User: The target is acyl carrier protein from Clostridiaceae bacterium: MKMPNQAKESIAKIVSGALAAVTGQSEDQFNEHTDLIRDLDMDSLALYELVIELEEHYHLQITDEDIDRIKTMGDIISFIGRKLDPGAK

The starting nanobody, numbered sequentially, is: EVQLVESGGGLVQAGGSLGLSCSASGLTLRFYLTGWYRQAPGKQREFVARILSPSFPDYADTVKGRFTISRDNAKNTVYLQMNSLKPEDTAVYYCSSIDRYLEEYWGQGTLVTVSS

Model: Every structure and binding outcome here comes from prediction, not measurement.

User: Do lysine in place of the binder's Arg30 and glycine in place of Phe31 affect binding at all?

Model: Yes, they are predicted to strengthen it, and this mutant becomes the reference. In CDR1, Arg30 forms salt bridges with target Asp64 and Glu65, whereas lysine only grazes Asp64. Position 31 touches the target lightly either way, so the contacts don't explain the gain.

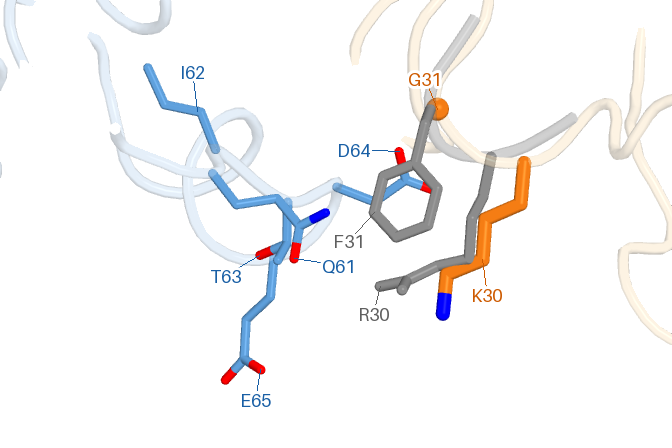
Lys30 and Gly31 near target Asp64 and Glu65, with old side chains gray, new ones orange and target residues blue. Throughout, dashed lines are the polar contacts of just the one model drawn; the text goes by what most predictions agree on, which may be fewer bonds.

User: How does tryptophan in place of Phe56 alter recognition?

Model: Predicted recognition improves, making this the reference. In CDR2, phenylalanine rests against target Ile37, Leu47 and Ile67. Tryptophan keeps those contacts, reaches Leu36, Met42, Asp43 and Ser44, and hydrogen-bonds to the backbone of Ile67 and Ile70. Its larger ring probably fills this mostly hydrophobic patch better, while offering a donor that phenylalanine lacks.

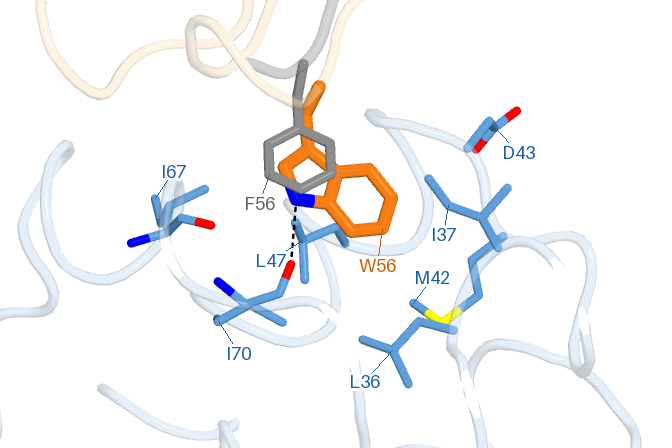
Trp56 with target Leu36, Ile37, Met42, Leu47, Ile67 and Ile70.

User: Is glutamine in place of Leu52, with asparagine in place of Leu102, an improvement?

Model: No, it is a large predicted step backward, with no reliable binding pose. In the reference, Leu52 meets target Leu47, Tyr48 and Ile67, and Leu102 in CDR3 meets target Ile52. Polar amides probably suit these greasy surfaces poorly, though their separate effects are unknown.

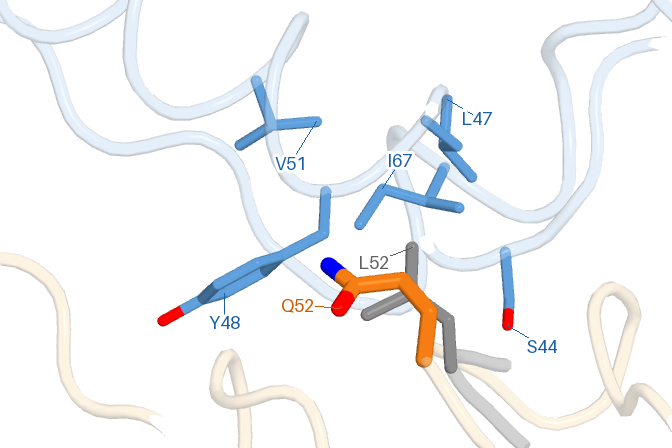
Gln52 with target Leu47, Tyr48 and Ile67.

User: Is phenylalanine in place of Arg100 expected to increase affinity?

Model: No, a decrease is expected. This CDR3 arginine lies against target Tyr48 and Ile52, forms a salt bridge with Glu55, and hydrogen-bonds to Tyr48 and the Ile62 backbone. Phenylalanine keeps only the packing against Tyr48, suggesting that arginine's reach and charge matter.

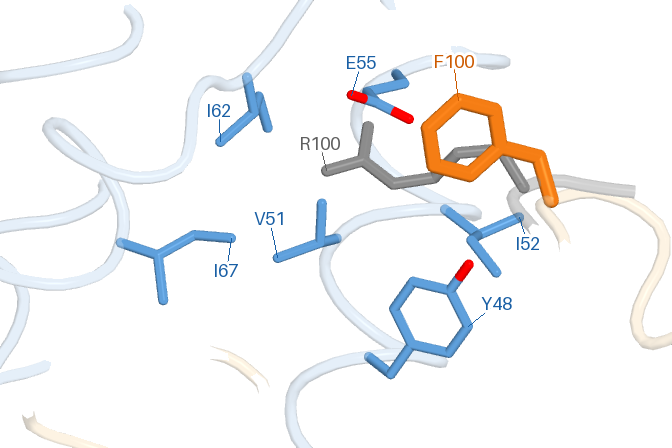
Phe100 with target Tyr48, Ile52, Glu55 and Ile62.

User: Consider histidine in place of Tyr32, glycine in place of Ser53 and leucine in place of Ile98. Do they raise, lower or preserve binding?

Model: They lower predicted binding. Positions 32 and 98 meet target Tyr48 much as before, but glycine gives up Ser53's packing against target Ile67 and hydrogen bond to Asp68. Binder Lys30 also loses a salt bridge that it makes to target Glu65 in the current reference.

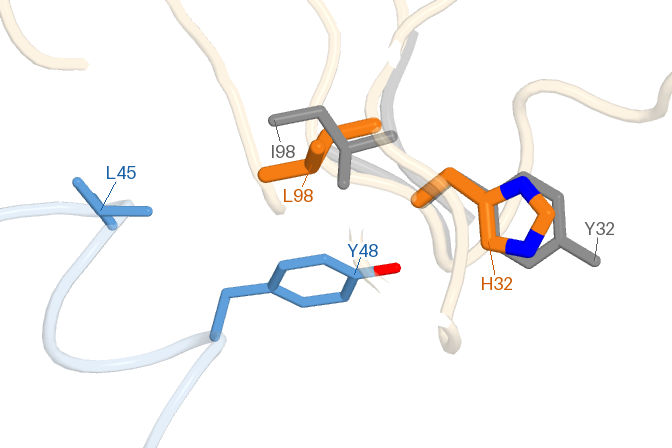
Leu98 and His32 with target Leu45 and Tyr48.

User: Does the mutant with just histidine in place of Tyr32 and glycine in place of Ser53 outperform the reference?

Model: No, it is predicted to underperform, so the loss doesn't require Leu98. Binder positions 53 and 55 both lose hydrogen bonds to target Asp68, and a new one from binder Asn73 to target Asp64 apparently cannot compensate.

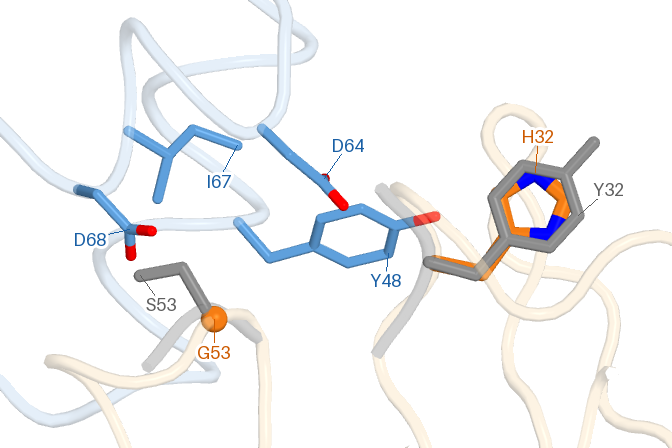
Gly53 and His32 with target Tyr48, Ile67 and Asp68.

User: Does glycine in place of Ser53 do anything by itself?

Model: Yes, it weakens predicted binding. Glycine merely brushes target Asp64 and Asp68, and has no hydroxyl to offer the Asp68 carboxylate. This mutation could account for both preceding losses.

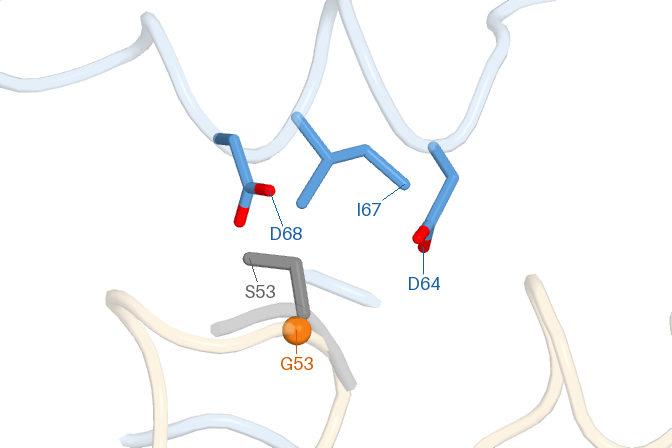
Gly53 with target Asp64, Ile67 and Asp68.

User: How does isoleucine in place of Leu33, with glycine in place of Ser53, alter recognition?

Model: Predicted recognition worsens sharply, more than with Gly53 alone. Isoleucine still touches target Ser44, Leu45 and Tyr48, but binder Arg50 loses its hydrogen bond to Ser44. Branching nearer the backbone may disturb the neighbouring fit.

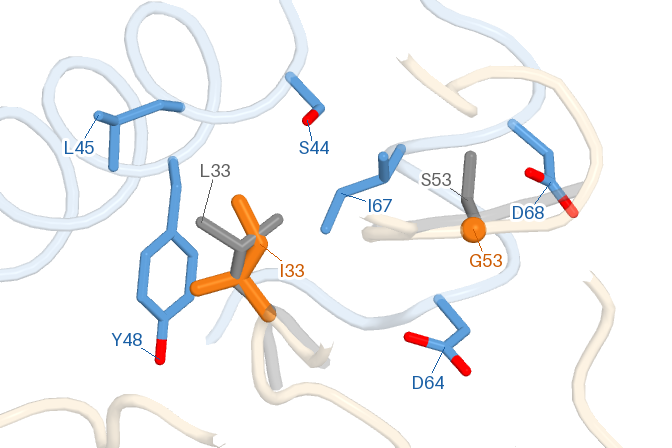
Ile33 and Gly53 with target Ser44, Leu45, Tyr48 and Asp68.

User: Do lysine in place of Tyr32, tyrosine in place of Ser53 and threonine in place of Asp99 improve on the reference?

Model: No, the prediction is a large step backward. Tyr53 reaches target Leu47, Val51 and the Ile62 backbone but abandons Asp68. Position 99 loses its backbone hydrogen bond to target Tyr48, which position 32 still only skims, and binder Lys30 leaves target Asp64 and Glu65. The new contacts seem not to repay those displaced.

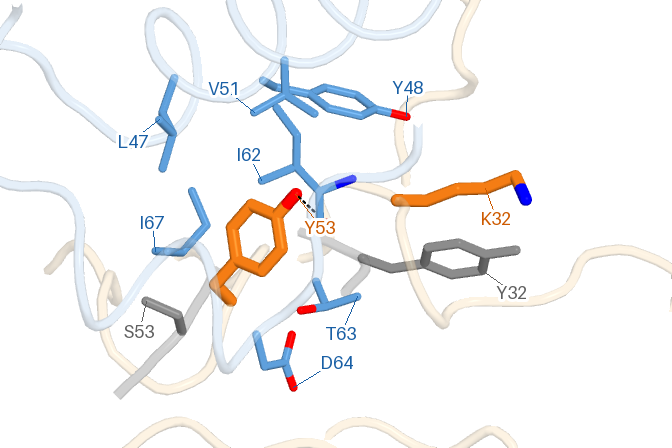
Tyr53 and Lys32 with target Leu47, Tyr48, Val51 and Ile62.

User: Are histidine in place of Tyr32, isoleucine in place of Pro57 and serine in place of Tyr101 expected to increase affinity?

Model: Yes, an increase is expected, and all three enter the reference. Position 32 stays at the fringe of target Tyr48, and the others make no lasting target contact before or after. The contacts neither explain the gain nor single out a mutation.

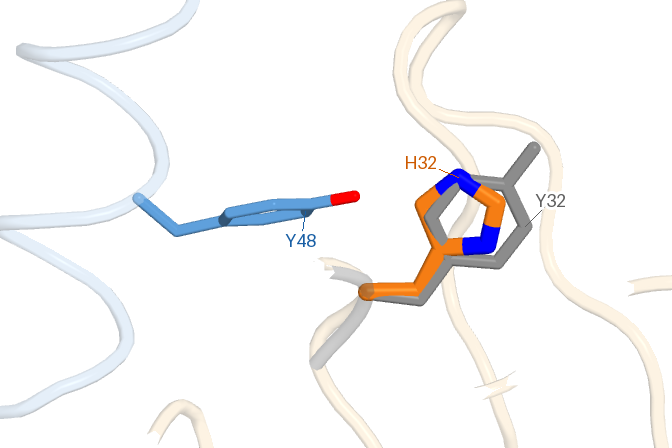
His32 beside target Tyr48.

User: Consider methionine in place of Gly31, arginine in place of Ser53 and tyrosine in place of Asp58. What happens to binding?

Model: Predicted binding falls steeply, and no dependable pose emerges. The reference's Ser53 hydrogen-bonds to target Asp68, and its Asp58 to the side chain and backbone of target Ser44. All three replacements are bulkier, so crowding is plausible.

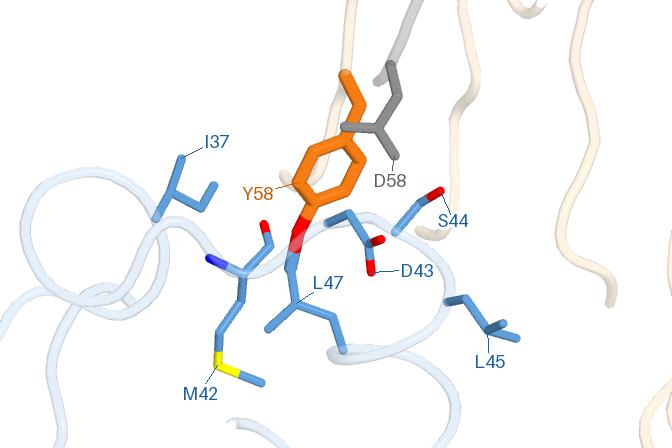
Tyr58 with target Asp43, Ser44 and Leu45.

User: Does glycine in place of both Ser53 and Asp58 outperform the reference?

Model: No, it is predicted to underperform badly. Removing Asp58 relieves a like-charge pairing with target Asp43, but sacrifices its hydrogen bonds to Ser44. Binder Arg50 loses its bond to Ser44 too. The drop exceeds Gly53's earlier one, suggesting that Asp58 helps despite its charge.

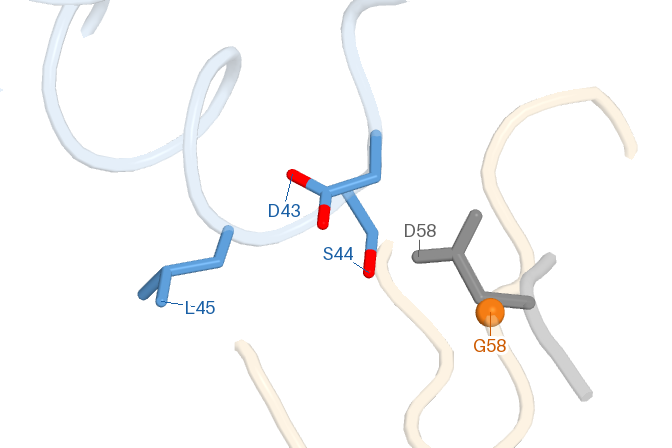
Gly58 with target Asp43, Ser44 and Leu45.

User: Do lysine in place of Arg50, aspartate in place of Ser53 and glycine in place of Ser55 affect binding?

Model: Yes, they greatly weaken it in the prediction. Lysine keeps the salt bridge to target Asp43 but not the hydrogen bond to Ser44. Both serines' hydrogen bonds to target Asp68 vanish, and Asp53 puts a negative charge beside it, probably adding repulsion.

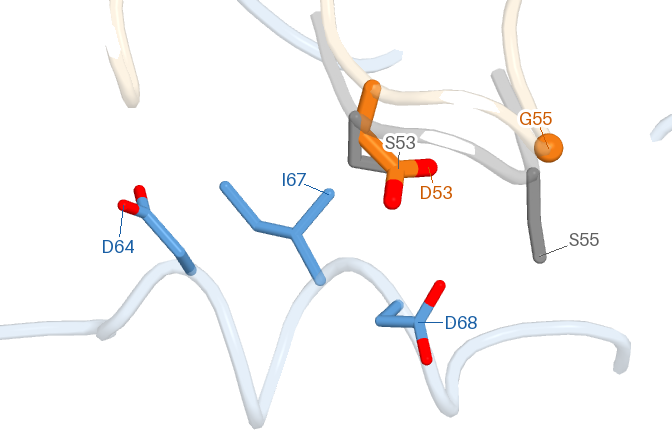
Asp53 and Gly55 with target Asp64, Ile67 and Asp68.

User: How do tyrosine in place of Arg50, isoleucine in place of Trp56 and tyrosine in place of Arg100 alter recognition?

Model: Predicted recognition is far worse, without a trustworthy pose. Tyrosines cannot reproduce the salt bridges to target Asp43 and Glu55, and isoleucine lacks tryptophan's broad ring. Any of these could contribute.

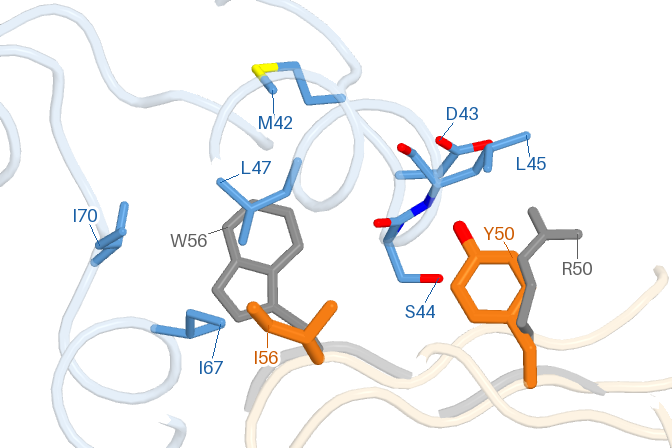
Ile56 and Tyr50, laid onto the reference's pose, with target Asp43, Ser44, Leu47 and Ile67.

User: Are isoleucine in place of Leu33, valine in place of Leu52 and glycine in place of Leu102 an improvement?

Model: No, they are a major predicted setback. Ile33 loses touch with target Ser44, the shorter Val52 with Leu47, and Gly102 with Ile52. Binder Arg50 also loses its bonds to target Asp43 and Ser44. Shape and length appear to matter alongside hydrophobicity.

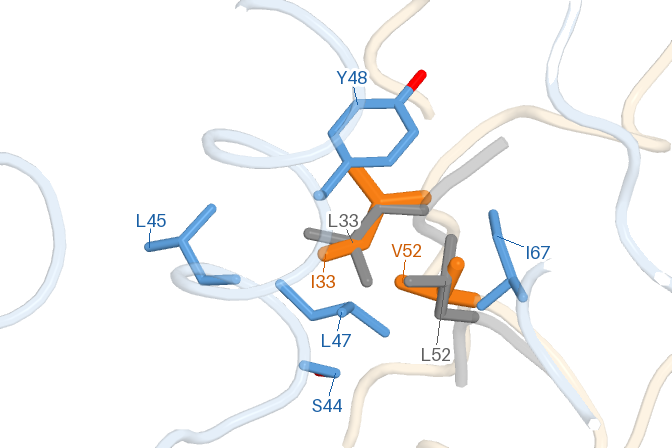
Val52 and Ile33 with target Ser44, Leu45, Leu47 and Tyr48.

User: Are tryptophan in place of Arg50, valine in place of Asp99 and asparagine in place of Arg100 expected to increase affinity?

Model: No, a large decrease is expected, and the pose is unresolved. Losing the arginines' charge pairing with target Asp43 and Glu55 is a likely cause, though Val99 might also disturb the backbone bond to target Tyr48.

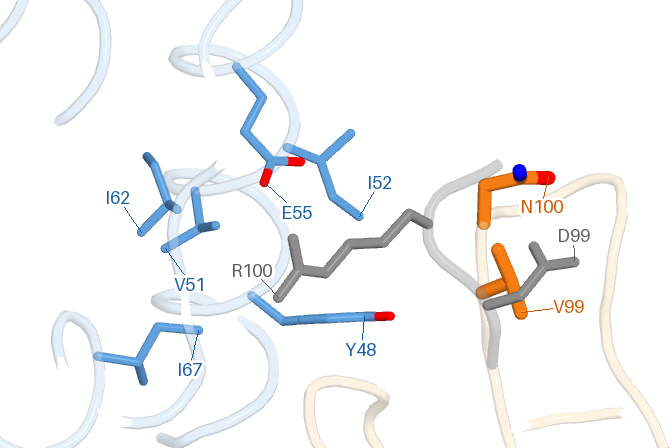
Asn100 and Val99, laid onto the reference's pose, with target Tyr48, Glu55 and Ile62.

User: Which design comes out best, and what does this target want?

Model: The best carries Lys30, Gly31, His32, Trp56, Ile57 and Ser101, and is predicted to bind far better than the start, with a confidently modelled interface: EVQLVESGGGLVQAGGSLGLSCSASGLTLKGHLTGWYRQAPGKQREFVARILSPSWIDYADTVKGRFTISRDNAKNTVYLQMNSLKPEDTAVYYCSSIDRSLEEYWGQGTLVTVSS

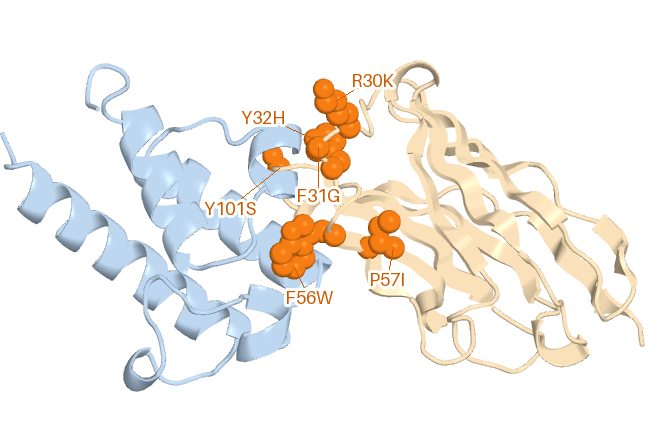
The final complex, target pale blue and binder pale orange, with side chains that differ from the start as orange spheres.

The predictions favor tryptophan at binder position 56, against target Leu36, Ile37, Met42, Leu47 and Ile67, and leucines at 33, 52 and 102 along the surface from target Leu45 to Ile52. Around these, they favor binder Arg50 and Arg100 facing target Asp43 and Glu55, small hydroxyls at 53 and 55 for target Asp68, and binder Asp58 for target Ser44. The binder's backbone at 98 to 100 holds target Tyr48.

Support is most direct for Trp56, Ser53 and Arg100, each changed alone. The predictions argue against removing the arginines, shortening the leucines or making them polar, and putting glycine, bulk or negative charge at position 53.